Designing a minibinder against a bacterial C_GCAxxG_C_C family protein

The target is a bacterial protein of the C_GCAxxG_C_C family, or possibly one domain of it. Its binding site is mostly helical, combining small glycine and alanine residues with larger hydrophobic side chains and several charged groups.

Target sequence: MSFKDYLGIKDSLIPRLATGFGGGIGRKGSLCGAFTGSIMAIGMKIGRTDPKDKEAVAKVYGKCREFWDQFEKEFGSNVCYNITGFHLDNEEERQKWLASGGMEKCAAIVEKTAQMLCDFFNEIK

Starting binder, 72 residues in three helices: MKITEEQKREIVSLARKVYDIIAENDDDGASASKAGLVILDVYYALQEASGEEPPSPEEILREVERYYRENR

Structure prediction before any mutation:
Amino acid sequence: MSFKDYLGIKDSLIPRLATGFGGGIGRKGSLCGAFTGSIMAIGMKIGRTDPKDKEAVAKVYGKCREFWDQFEKEFGSNVCYNITGFHLDNEEERQKWLASGGMEKCAAIVEKTAQMLCDFFNEIK
Amino acid sequence: MKITEEQKREIVSLARKVYDIIAENDDDGASASKAGLVILDVYYALQEASGEEPPSPEEILREVERYYRENR
């Protein structure tokens, strides 16, 4: 699959799949999108293509638990509300979050998560 | 070892630049996590699926900018 197929796939598959994870799943403040995005990336690298391949599932689950622990260690939590302190589905609180530099804080989390994921992938055989 | 320190720096820089593009076009910072995921997924998927050298960071940025500009 070429780069243009992946990003420019006529159905826009990856952006469509990922959209709902924003704001800790639809702004509910649950699992951080940088974390869930990393889980999807792990699935792309080592995920199961055969529904009967139980070894692939066990490996993926184990790696997801490892990354979960690493993410929590780095950021204190993988839950958006615990990280931000704001209820993003409340418009007044979302505006306070924006005014507090929330977008830059999330950008920094994305940067650090990308570093961690690269190191994590180098350890997967 | 598959990802060098230089490649890691390039990937991290790219993830941030894609985040900035999406954040400029989206009031919800949560969509920025999507950008980081898309870039890492594309980079690794292309390396794994084709065995070909991945596109340059500049080419990836052009395609991301084109996508969001054309699909607003």

All structures and outcomes here are computed from a structural model, so they are plausible but untested by experiment. Every substitution is in the binder, and each trial is made from, and compared with, the best design so far.

Trial 1. Binder Lys8 touches target Gln115 and Cys118 and forms a salt bridge with Asp119, while binder Leu37 rests on target Gly37 and Met40. What do K8L and L37F do?

Prediction: The modelled interaction gets weaker, and the pair is dropped. The binder cannot be placed reliably. A lost salt bridge or a ring crowding the target helix could be responsible.

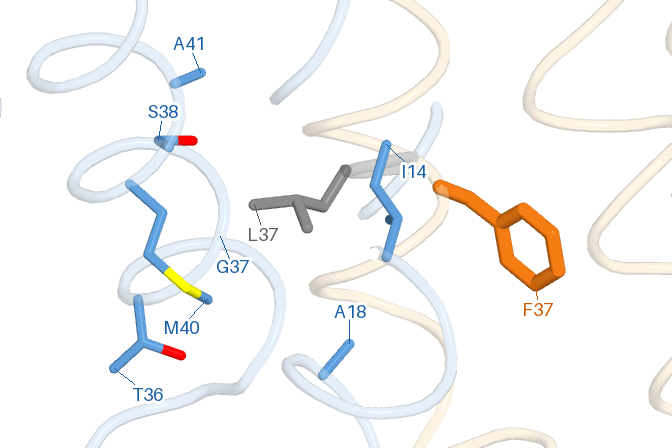
L37F near target Gly37 and Met40, with the old side chain gray, the new one orange and target residues blue. These views use one predicted model apiece and draw its polar contacts as dashes; only those that persist from model to model count as bonds in the text.

Trial 2. On binder helix 2, Val42 contacts target Phe3, Tyr6 and Leu7, and Glu48 pairs with target Lys45. What follows from V42R and E48R?

Prediction: The pair is predicted to be neutral and is not kept. The binder shifts, and neither arginine holds a steady contact. The contacts do not explain why these losses are tolerated.

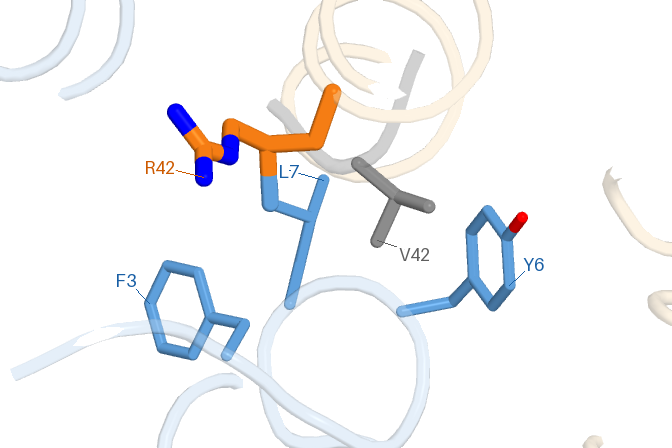
V42R with target Phe3, Tyr6 and Leu7.

Trial 3. Binder Lys8 pairs with target Asp119, Val12 lies against target Glu111, Ala114 and Gln115, and Ser33 touches target Gly33 and hydrogen-bonds to the Ala34 backbone. How do K8Y, V12K and S33D fare?

Prediction: Predicted affinity is much lower, so the starting design stays. No dependable pose emerges. Removing a salt bridge while putting charges at two close contacts may be too costly.

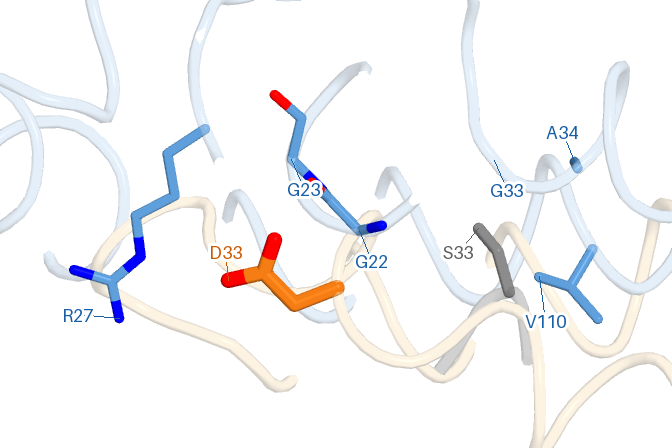
S33D, laid onto the earlier design's pose, near target Gly33 and Ala34.

Trial 4. On binder helix 2, Gly36 has no steady contact, and Asp41 lies against target Tyr6, Ala41 and Met44. What is the effect of G36I and D41S?

Prediction: The modelled interaction gets stronger, and both substitutions are carried forward. Ile36 reaches target Gly37, Thr113 and Ala114, while Ser41 hydrogen-bonds to the backbone of target Tyr6 and touches Leu7. Filling a hollow and removing a charge from hydrophobic surroundings may both help, though their shares cannot be separated.

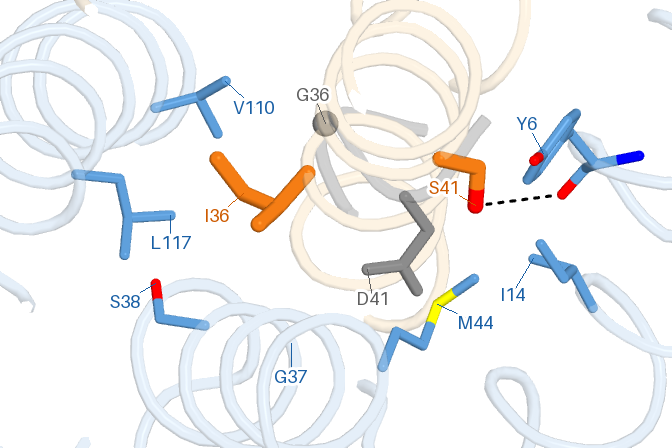
G36I and D41S among target Tyr6, Gly37, Met44 and Val110.

Trial 5. Binder Ser33 touches target Gly33, and Glu63, on binder helix 3, touches target Phe3. What happens with S33E and E63Q?

Prediction: Predicted affinity is about the same, and neither is retained. Glu33 still meets target Gly33, Gln63 only grazes target Leu7 and Ile9, and binder Ala45 leaves target Tyr6. The binder shifts, which may make room for the flexible glutamate.

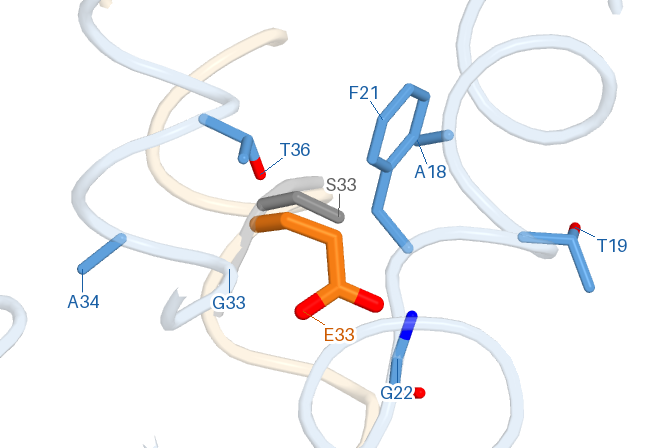
S33E near target Ala18, Phe21 and Gly33.

Trial 6. Binder Lys8 pairs with target Asp119, and Arg16 with target Glu104 and Glu111. Binder Ser33 touches target Gly33, and Arg66 sits near the like-charged target Lys4. What do K8Q, R16Y, S33Y and R66Y do?

Prediction: The set is predicted to be strongly deleterious and is discarded. The binder's position becomes uncertain. Lost salt bridges on helix 1 and a bulky ring at position 33 are plausible causes.

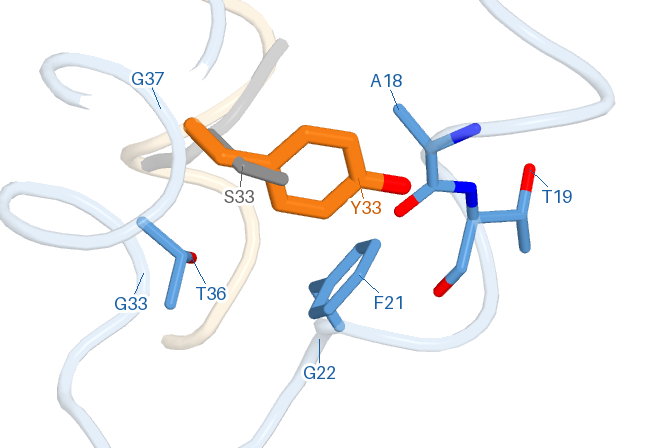
S33Y with target Ala18, Phe21 and Gly33.

Trial 7. Binder Ile3 contacts target Cys118 and Asn122, Arg16 bridges target Glu104 and Glu111, and Tyr43 touches target Phe121. How do I3S, R16K and Y43F affect the design?

Prediction: Predicted affinity is lower, and the set is dropped. Ser3 and Phe43 make no lasting contact, and Lys16 only brushes target Glu111. Lysine keeps the charge but may lack the reach of arginine's broad guanidinium group. The lost hydrophobic contacts could matter as much.

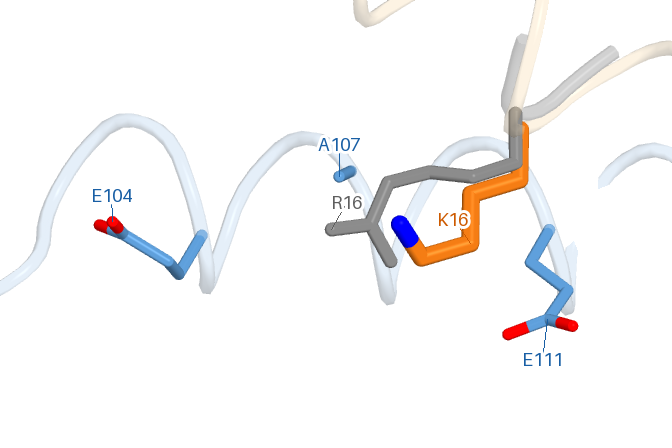
R16K beside target Glu104, Ala107 and Glu111.

Trial 8. Binder Arg16 pairs with the two target glutamates, Ser41 bonds to the backbone of target Tyr6, and Arg66 lies near target Lys4. What comes of R16E, S41D and R66P?

Prediction: The modelled interaction gets much weaker, and nothing is kept. No reliable pose is found, but each substitution is suspect: Glu16 would face like charges, Asp41 returns a charge to a hydrophobic patch, and proline can disrupt helix 3.

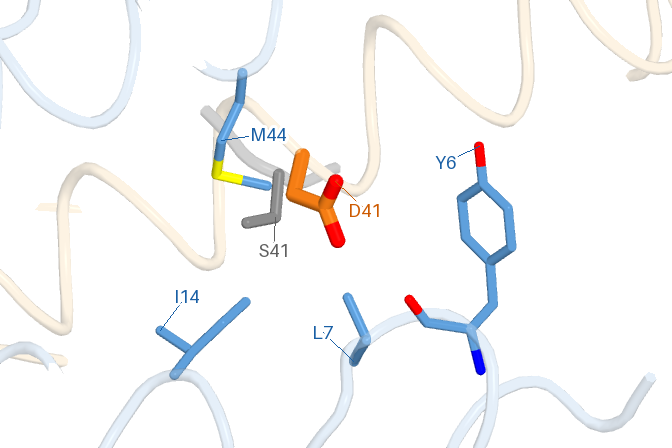
S41D near target Tyr6, Leu7, Ile14 and Met44.

Trial 9. Binder Glu6 has no steady contact, and Asp20 grazes target Ala107. On binder helix 2, Val38 touches target Leu7, and Leu40 meets target Ala41, Leu117 and Phe121. What do E6K, D20E, V38L and L40M do?

Prediction: Predicted affinity is higher, and all four are carried forward. Leu38 adds target Ile14, Met40 keeps the same partners, and Lys6 and Glu20 remain peripheral. Elsewhere, binder Asp27 gains a salt bridge with target Arg94. Fuller hydrophobic packing may contribute, although no substitution is tested alone.

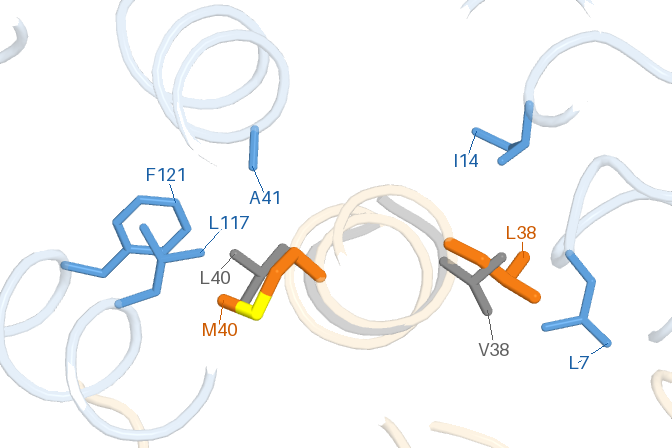
V38L and L40M with target Leu7, Ile14, Leu117 and Phe121.

Trial 10. Gly29, in a binder loop, shares a backbone hydrogen bond with target Gly23. Binder Lys34 lies on target Pro15, Ala18 and Thr19, and Leu46 on target Tyr6. How do G29Y, K34E and L46I fare?

Prediction: The set is predicted to be beneficial and joins the best design so far. Tyr29 rests against target Arg27 and Arg94, Glu34 adds a hydrogen bond to target Thr19, and Ile46 stays on target Tyr6. Binder Asp28 also gains target Leu98 and Met103. Together these gains probably outweigh the losses, which include the salt bridge from binder Asp27.

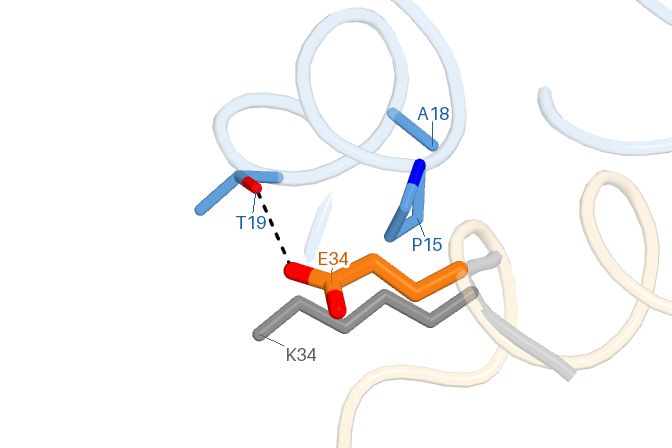
K34E beside target Pro15, Ala18 and Thr19.

Trial 11. Binder Ser33 now hydrogen-bonds to the backbone of target Ala18 and Gly33, Tyr44 touches target Met44 and Lys45, and Ala45 touches target Tyr6. What follows from S33W, Y44V and A45I?

Prediction: Predicted affinity is far lower, and the set is rejected. Trp33 spreads across the target from Pro15 to Met40 but loses serine's hydrogen bonds, and binder Glu34 leaves target Pro15 and Ala18. Val44 meets target Phe121, and Ile45 target Met44. The tryptophan may gain its contacts by displacing better ones.

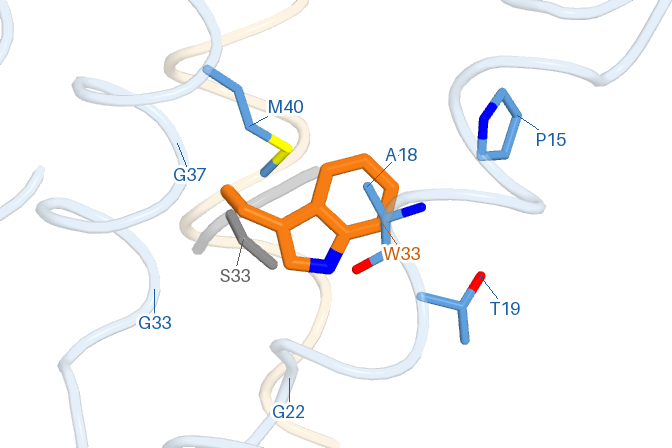
S33W among target Pro15, Ala18, Thr19 and Met40.

Trial 12. Binder Ala15 grazes target Val110 and Ala114, Tyr44 lies on target Met44 and Lys45, and binder Ala45 and Pro55 touch target Tyr6. What is the effect of A15L, Y44W, A45F and P55L?

Prediction: The modelled interaction gets far weaker, so none is kept. Leu15 touches target Ala114, Trp44 target Lys45 and Phe121, Phe45 target Tyr6 and Met44, and Leu55 target Phe3. Yet binder Glu34 loses target Thr19, and Asp28 loses target Leu98, suggesting that the added bulk disturbs the fit farther along.

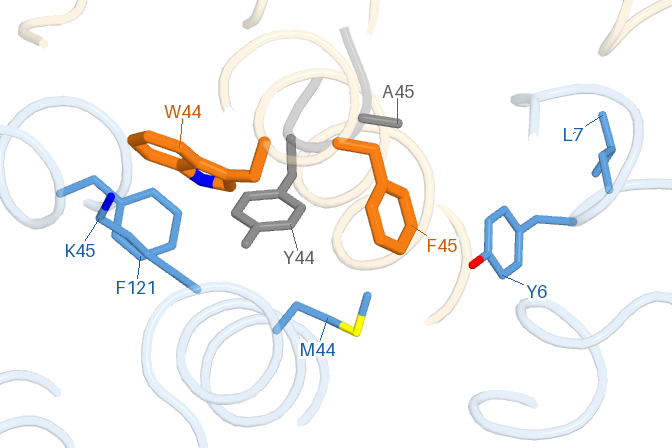
Y44W and A45F near target Tyr6, Met44, Lys45 and Phe121.

Trial 13. Binder Ala30 touches target Met103, Val42 target Phe3, and Pro55 target Tyr6. What happens with A30P, V42N and P55L?

Prediction: This combination is predicted to be deleterious and is dropped. Pro30 and Asn42 keep their partners, and Leu55 moves to target Phe3. Proline may constrain the loop, or asparagine may suit the aromatic ring poorly, although the tolerated Arg42 in trial 2 argues against polarity alone.

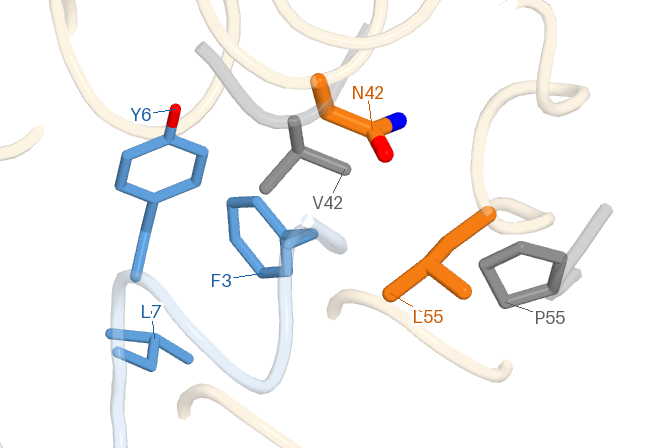
V42N and P55L with target Phe3, Tyr6 and Leu7.

Trial 14. In the binder's loops, Asp28 contacts target Leu98 and Met103, and Pro55 contacts target Tyr6. What do D28N and P55L do?

Prediction: The modelled interaction is essentially unchanged, and the best design so far stands. Asn28 keeps both partners, and Leu55 touches target Phe3 and Tyr6. The charge at position 28 seems dispensable, and P55L alone is unlikely to explain trials 12 and 13.

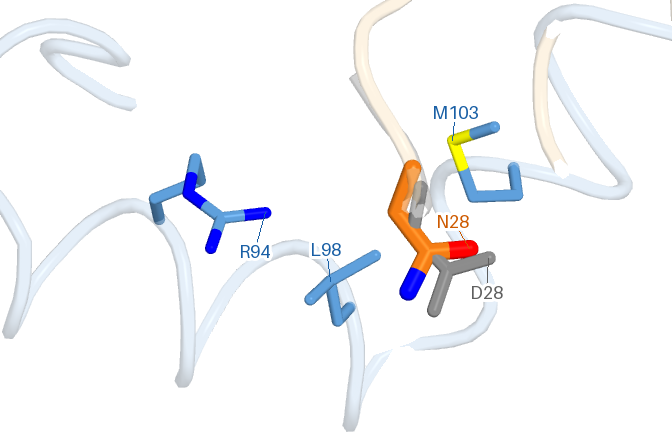
D28N near target Arg94, Leu98 and Met103.

Trial 15. Binder Val12 sits against target Glu111, Ala114 and Gln115, Tyr29 against target Arg27 and Arg94, and Ala32 against target Gly33 and Ala34. How do V12H, Y29E and A32L fare?

Prediction: They are predicted to be strongly deleterious and are discarded. His12 loses target Ala114, Glu29 pairs with target Arg27 and touches Trp97, and Leu32 adds target Cys106 and Val110. Binder Glu34 loses its hydrogen bond to target Thr19. Larger residues at positions 12 and 32 may prevent close seating.

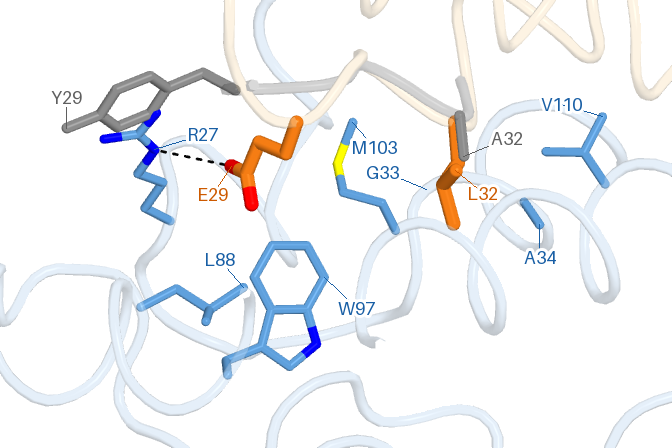
Y29E and A32L among target Arg27, Gly33, Trp97 and Val110.

Trial 16. Binder Tyr19 covers target Met103, Cys106, Ala107 and Val110, and Asp27 brushes target Arg94. Binder Met40 meets target Ala41, Leu117 and Phe121, and Glu63 target Phe3. What comes of Y19F, D27P, M40V and E63R?

Prediction: The modelled interaction gets weaker, and the set is not kept. Phe19 retains tyrosine's partners, the Pro27 backbone bonds to target Arg94, and Arg63 touches target Leu7. Val40 loses target Ala41, while binder Asp28 trades target Leu98 and Met103 for a salt bridge with Arg94. The shorter side chain and rearranged loop are possible causes.

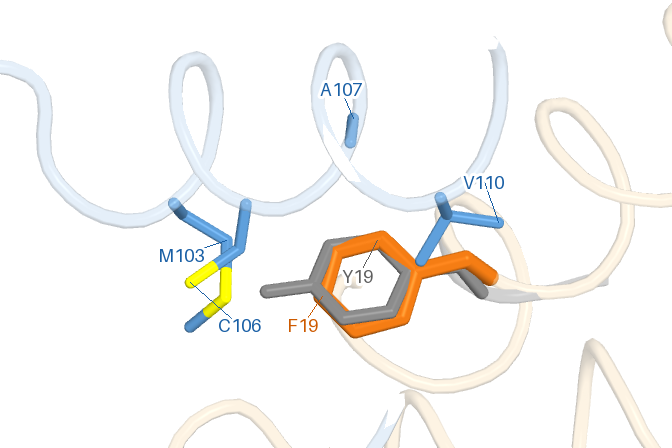
Y19F against target Met103, Cys106, Ala107 and Val110.

Trial 17. Binder Arg16 bridges target Glu104 and Glu111, Tyr19 covers the target patch from Met103 to Val110, and Ala30 touches target Met103. What do R16L, Y19M and A30V do?

Prediction: Predicted affinity is much lower, and the set is dropped. Leu16 touches target Ala107 and Glu111 but cannot form salt bridges, and neither Met19 nor Val30 holds target Met103. Losing charge pairing and packing together probably explains the decline.

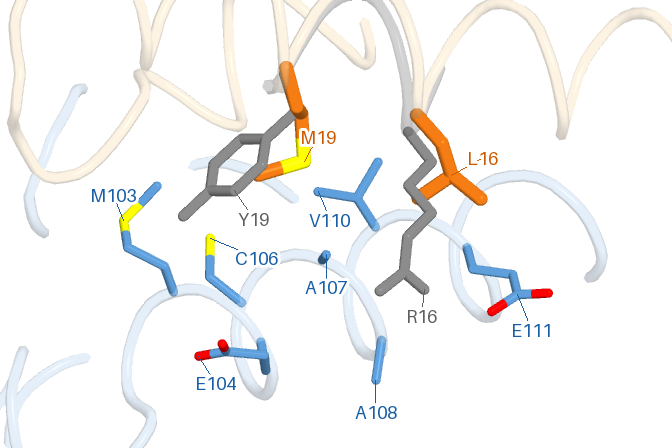
R16L and Y19M with target Met103, Glu104, Ala107 and Glu111.

The best design overall comes from trial 10 and carries E6K, D20E, G29Y, K34E, G36I, V38L, L40M, D41S and L46I. Its predicted affinity is far higher than that of the starting binder, and its interface is modelled with confidence.

Final sequence: MKITEKQKREIVSLARKVYEIIAENDDDYASASEAILLIMSVYYAIQEASGEEPPSPEEILREVERYYRENR

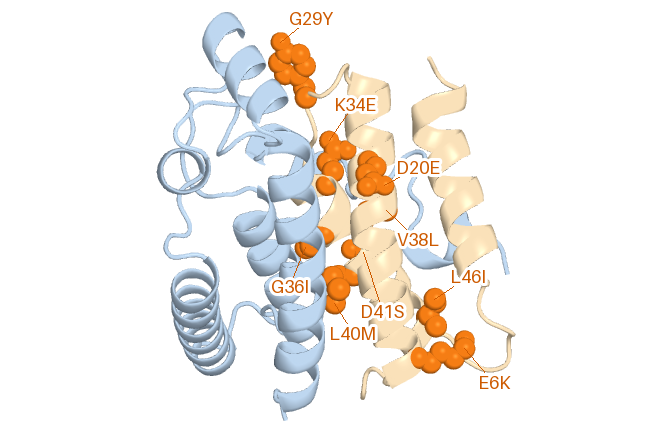
The final complex, with the target pale blue, the binder pale orange and side chains that differ from the start as orange spheres.

The predictions favor a binder that combines charge pairing on helix 1 with close hydrophobic packing on helix 2, although grouped substitutions leave individual contributions uncertain. On binder helix 1, they favor Lys8 opposite target Asp119, Arg16 opposite target Glu104 and Glu111, a compact Val12 and an aromatic residue at 19, with a hydrophobic Ile3 just before the helix. On helix 2, they favor nonaromatic hydrophobic side chains at 36, 37, 38 and 40, small residues at 32, 33, 41 and 45, and Glu34 bonding to target Thr19. In the connecting loop, binder Tyr29 appears to suit target Arg27 and Arg94.

They disfavor combinations that remove the helix 1 salt bridges, shorten position 40 or put bulky side chains at binder positions 32, 33 and 45. Added contacts appear to help where there is room for them, and to cost predicted affinity where they displace an existing fit.